Student: The target is an Lrp/AsnC family transcriptional regulator from an unclassified Novosphingobium, possibly just one domain of it: MARHKRLEKLGVITGYRTEIALALIRPSIRVMIEMRLARHSTDDFRHLEMLLREDNRVLEAAEISGKMDYYASLCLRDMNELRDFIDNLTGKAPVIEAVNSFVVLHMAKSPIVPPLE

The starting design is a 78-residue minibinder: MRFRSDENGVEVVTDSDELANRIVKVLLDFYDEKGDAIGPIEIRLNKEGELIISAEYKPGIDEASRKELVSLVLKELL

Computed backbone of the complex, before any changes:
Amino acid sequence: MARHKRLEKLGVITGYRTEIALALIRPSIRVMIEMRLARHSTDDFRHLEMLLREDNRVLEAAEISGKMDYYASLCLRDMNELRDFIDNLTGKAPVIEAVNSFVVLHMAKSPIVPPLE
Amino acid sequence: MRFRSDENGVEVVTDSDELANRIVKVLLDFYDEKGDAIGPIEIRLNKEGELIISAEYKPGIDEASRKELVSLVLKELL
Repeated sequence: MARHKRLEKLGVITGYRTEIALALIRPSIRVMIEMRLARHSTDDFRHLEMLLREDNRVLEAAEISGKMDYYASLCLRDMNELRDFIDNLTGKAPVIEAVNSFVVLHMAKSPIVPPLE
Repeated sequence: MRFRSDENGVEVVTDSDELANRIVKVLLDFYDEKGDAIGPIEIRLNKEGELIISAEYKPGIDEASRKELVSLVLKELL
């Protein structure tokens, strides 16, 4: 029991330490984006997902239901990086027809790993 | 560069990333100082390559706070 719980805590602590270290090393803003796609083919979603997965500025991303199709949470230095991110993403995935970005005002709860128990 | 304000909020349109950074800082600092006076800060990029930075006032914001925010934003534009 105790040894197993200890190993799990060490893994979680390492993950959280990495996220905290990024924020402490450089100024950053958290931005959430919503994207609408012009069409909803499987290939278009796979391509978008690959681009988001490969960009280290993306902290999480998911397909959503509703008027927008995809969401991503970003950690960026400034508006220069936001412009670069949007231009690069829409240039590589022209299926994206709209991008709305929202600056995170306050993080009430940080993303966490689901409980292991 | 364009600036608009009305009873619902403020909007700045600029192709300058430096100005955009200063405007976002003003909006975030205002949020930190005034609590719930403003809500969403939205940023869009138009076809002309301009950033559209907007902030909405929360219901119940007083006129003095609206005028203060406009003044802070205008100061960065000058």

Where do they meet?

Tutor: The binder's third strand pairs with the target strand running from V99 to V103, while its first helix and nearby side chains cover target M79, N80, L82, R83, I86 and L105. All structures and effects here are computed, by comparing predicted interfaces, and none is measured.

Student: What does the binder substitution D17N do to the strength of the complex?

Tutor: It is predicted to weaken it. D17, in the first helix, forms a hydrogen bond with target N80 and a salt bridge with target R83. Asparagine hydrogen-bonds to both but is neutral, so the lost charge pairing probably matters.

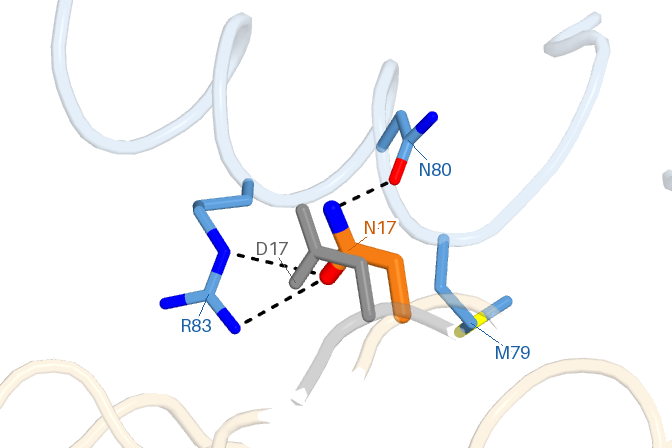
D17N beside target M79, N80 and R83, with the old side chain gray, the new one orange and target residues blue. Dashes in these pictures mark polar contacts in a single prediction; the text counts only contacts that most of the models share.

Student: Would V24P with I41E be worth keeping?

Tutor: No, predicted binding declines sharply, leaving no reliable pose. V24 rests against target M79, and I41 against target V103 and L105. Proline can disrupt the helix and glutamate puts charge among hydrophobic groups, so either could be responsible.

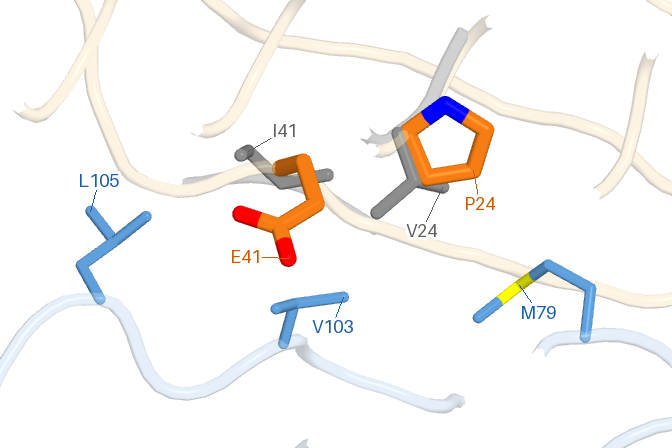
I41E and V24P overlaid on the earlier pose, with target M79, V103 and L105.

Student: Is Y31Q likely to hurt the interaction?

Tutor: Yes, badly: the prediction no longer settles on a complex. Y31, further along the first helix, lies against target L105. Glutamine presumably cannot replace the ring's broad hydrophobic surface.

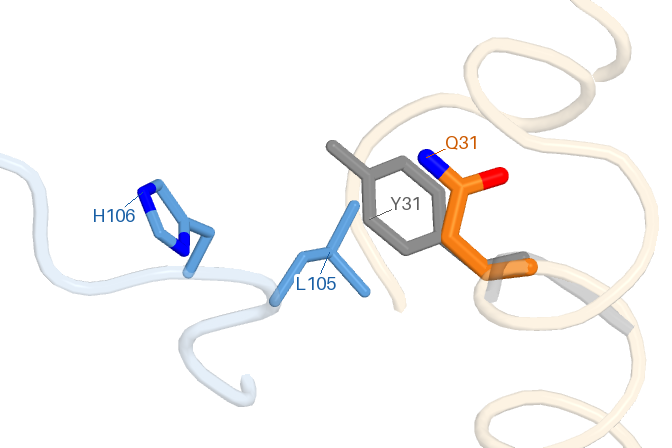
Y31Q with target L105 and H106.

Student: How do N21M and E50S together affect the complex?

Tutor: They greatly weaken it in the model, and the pose becomes uncertain. N21 hydrogen-bonds to target N80 and the backbone of M79, which methionine's side chain cannot mimic. E50 has no steady target contact, making N21M the likelier cause, though the pair leaves that open.

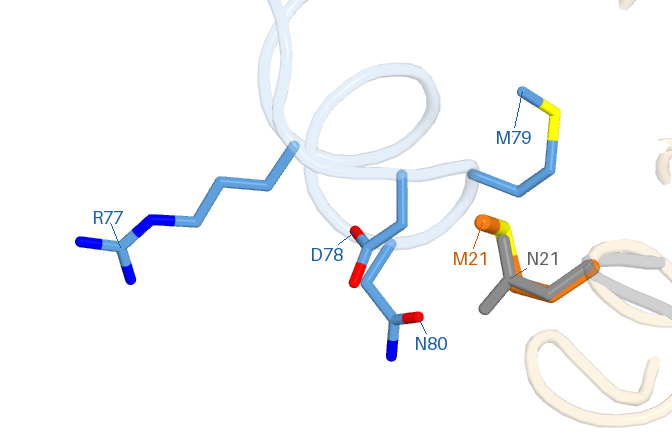
N21M overlaid on the earlier pose, with target R77, D78, M79 and N80.

Student: Is G39F worth adopting?

Tutor: No, predicted binding declines. Either residue, at the start of the third strand, only grazes target L105. Elsewhere, binder L51 loses contact with target R83, but the contacts don't show why.

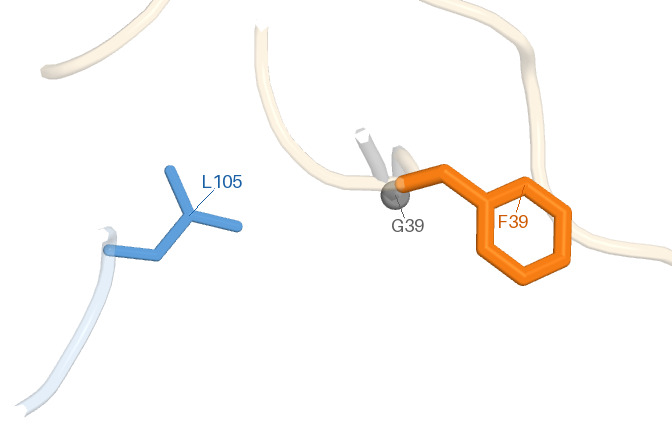
G39F with target L105.

Student: Would D17A harm binding?

Tutor: Yes, it likely would. Alanine still touches target N80, but the hydrogen bond and the R83 salt bridge disappear, as does binder N21's hydrogen bond to N80. Like D17N, this suggests the negative charge is useful.

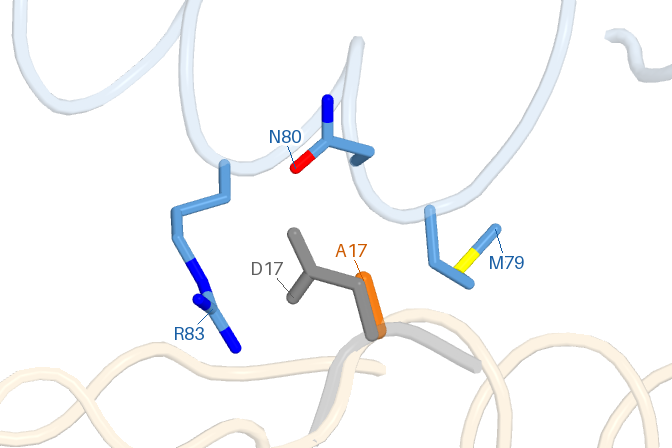
D17A with target M79, N80 and R83.

Student: What happens with L28F and Y31V?

Tutor: The predicted complex is far weaker, with no dependable placement. L28 sits against target V103, where phenylalanine may crowd, while valine may be too short to cover target L105. Their effects can't be separated.

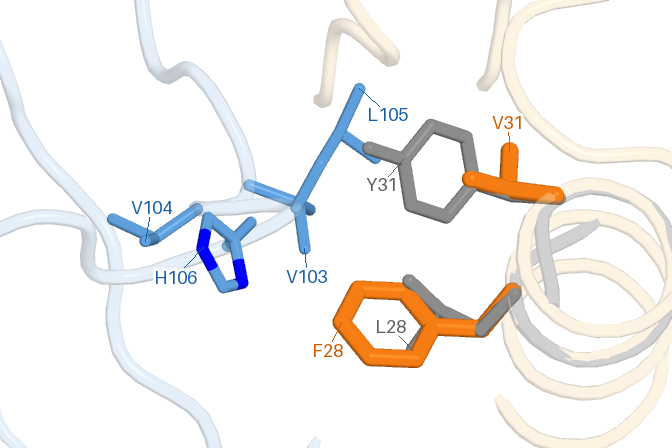
L28F and Y31V overlaid on the earlier pose, with target V103, V104, L105 and H106.

Student: Should D17Q with L45H be kept?

Tutor: No, modelled binding falls steeply and the pose is unresolved. Glutamine removes the charge facing target R83, while histidine makes position 45 more polar where leucine nestles against target R83 and I86. Both may contribute.

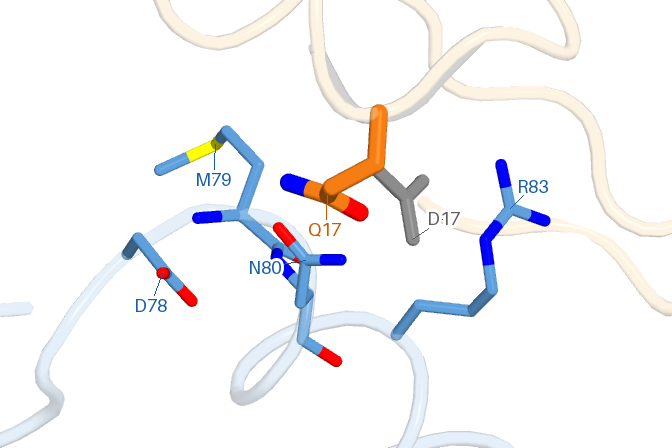
D17Q overlaid on the earlier pose, with target D78, M79, N80 and R83.

Student: Are E42K and L51M likely to hurt?

Tutor: No, they should actually help, and this mutant becomes the working design. On the third strand, K42 keeps glutamate's contact with target F102 and adds N100. On the fourth, M51 keeps leucine's contact with target R83 and adds M79. Both long, flexible side chains reach more of the target, but neither can take sole credit.

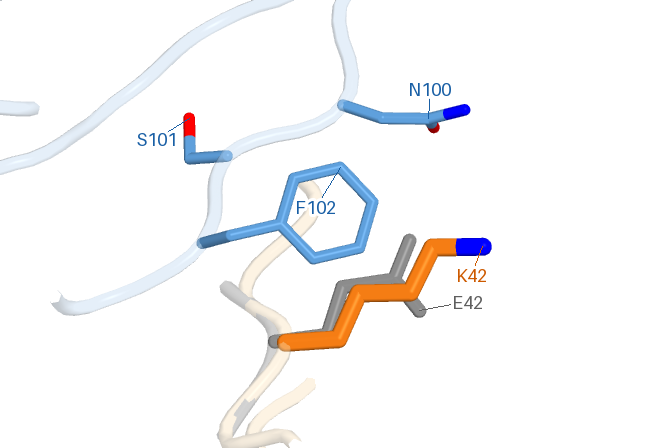
E42K with target N100, S101 and F102.

Student: From there, what do Y31R and I38H do?

Tutor: They weaken the predicted complex. Arginine only brushes target L105, and loop position 38 hardly reaches it with either residue. Binder M51 gains contact with target L82, apparently not enough to compensate. Losing the tyrosine's packing is a plausible cause, consistent with Y31Q.

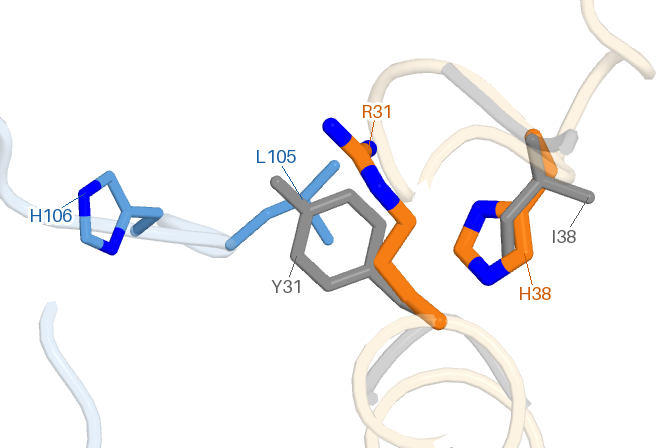
Y31R and I38H with target L105 and H106.

Student: Would D17T with I41V be worth having?

Tutor: No, expected binding drops heavily, and no convincing pose remains. Threonine cannot form the salt bridge with target R83, and valine offers less surface to target V103 and L105. This pair can't tell us whether valine alone is tolerated.

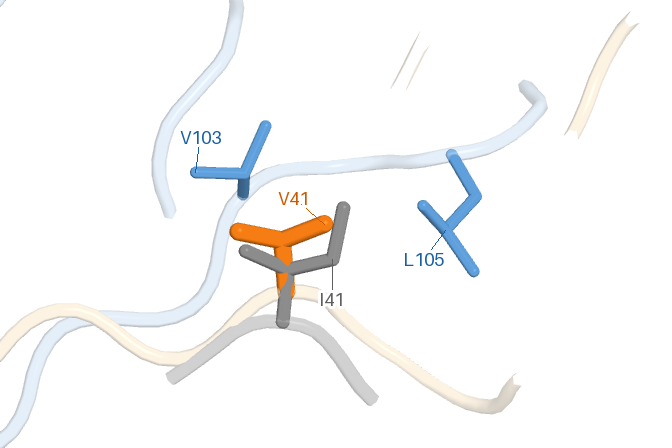
I41V overlaid on the earlier pose, with target V103 and L105.

Student: Does I43V damage the interaction?

Tutor: No, it probably stays the same. Valine loses contact with target V103 but keeps M79, L82 and the backbone hydrogen bond to S101. The extra methyl group seems dispensable, though the working design retains I43.

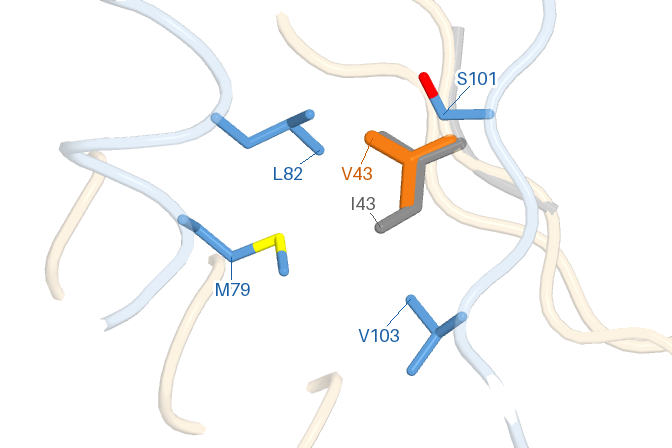
I43V with target M79, L82, S101 and V103.

Student: How does P40E change the strength of the complex?

Tutor: It strengthens it greatly in the prediction, so E40 joins the working design. Proline has no steady target contact, whereas glutamate lies against target F102, probably through its methylene groups. Removing proline may also let the third strand pair more comfortably.

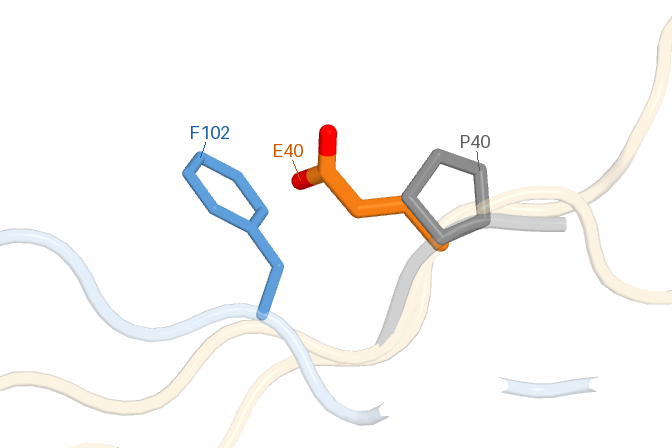
P40E with target F102.

Student: Is R44Q worth adding?

Tutor: Not especially; predicted binding barely changes, and R44 stays. Arginine skims target V99 and N100, while glutamine hydrogen-bonds to N100. An exposed hydrogen bond may gain little because it replaces one with water.

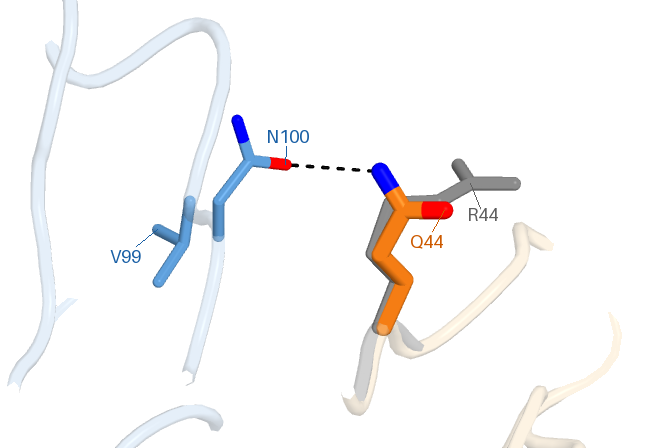
R44Q with target V99 and N100.

Student: Would G39S with M51F hurt?

Tutor: No, binding is expected to stay about level, and neither is adopted. Serine, like glycine, scarcely reaches target L105. Phenylalanine adds target L82 to methionine's contacts with M79 and R83, so the ring seems to fit, without a net gain for the pair.

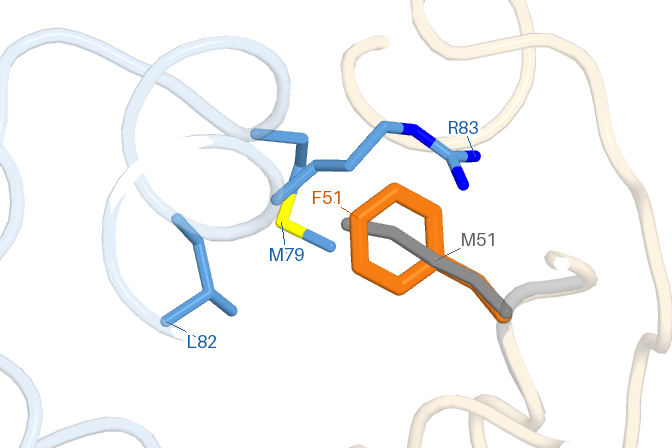
M51F with target M79, L82 and R83.

Student: What is the effect of N21E with L45K?

Tutor: A much weaker predicted complex, with no trustworthy pose. Glutamate cannot donate a hydrogen bond as N21 can at target M79 and N80. Lysine brings positive charge toward target R83 and hydrophobic I86. Either change could explain it.

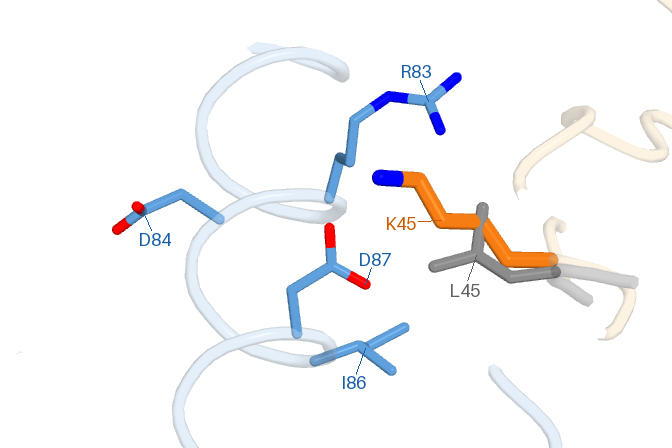
L45K overlaid on the earlier pose, with target R83, D84, I86 and D87.

Student: Would M51W be worth keeping?

Tutor: No, predicted binding declines sharply. Tryptophan keeps target M79 and R83 and adds L82 and I86, so the contacts alone don't explain the loss. Since phenylalanine appears tolerated, the larger ring system may strain the fit.

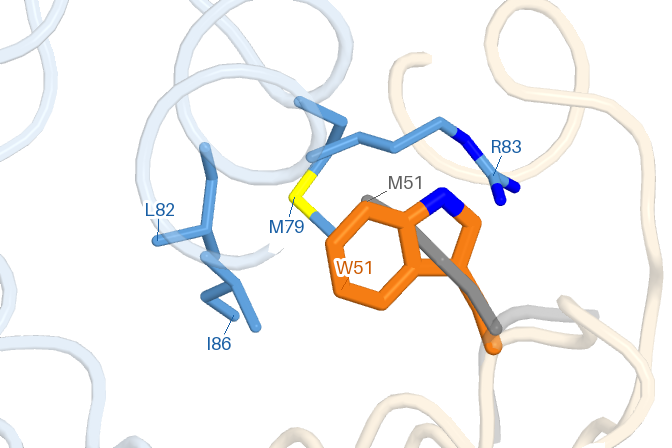
M51W with target M79, L82, R83 and I86.

Student: Is D32A likely to do harm?

Tutor: No, the interaction probably stays the same. Neither residue at this first-helix position makes steady contact with the target, and D32 is retained.

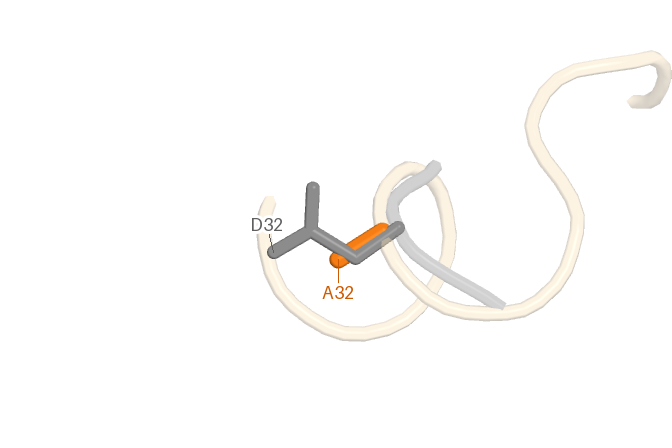
D32A, with no target residue close enough to draw.

Student: Which design is best overall?

Tutor: The one carrying P40E, E42K and L51M, with a confidently modelled interface and far better predicted binding than the start: MRFRSDENGVEVVTDSDELANRIVKVLLDFYDEKGDAIGEIKIRLNKEGEMIISAEYKPGIDEASRKELVSLVLKELL

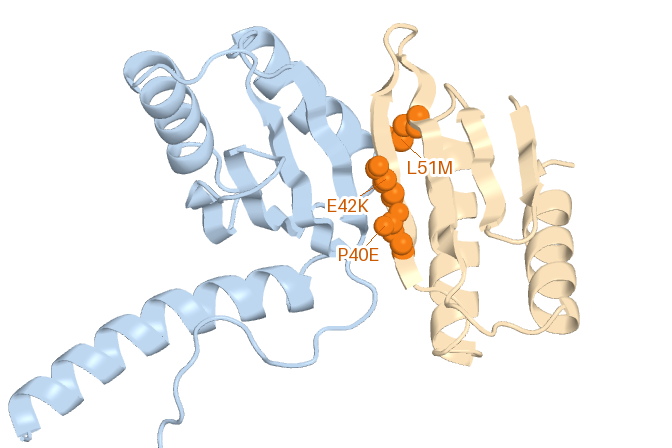
The final complex, with the target pale blue, the binder pale orange and the changed side chains as orange spheres.

Student: So what does this target want from a binder?

Tutor: The predictions favor a strand whose backbone pairs with target S101 and V103, supported by hydrophobic packing. That means binder A20 and V24 against M79, L28 and I41 against V103, an aromatic Y31 over L105, isoleucine or valine at 43, and L45 beside I86. They favor aspartate at 17 facing target R83, and asparagine at 21 for M79 and N80. Near target F102, glutamate at 40 is strongly preferred to proline, and lysine at 42 helps in combination with methionine at 51.

They disfavor neutralizing D17, replacing Y31 with a polar side chain, phenylalanine at 39 and tryptophan at 51. Polar or charged residues at 41 and 45, proline at 24 and replacements for N21 also look risky, although that evidence comes only from paired substitutions.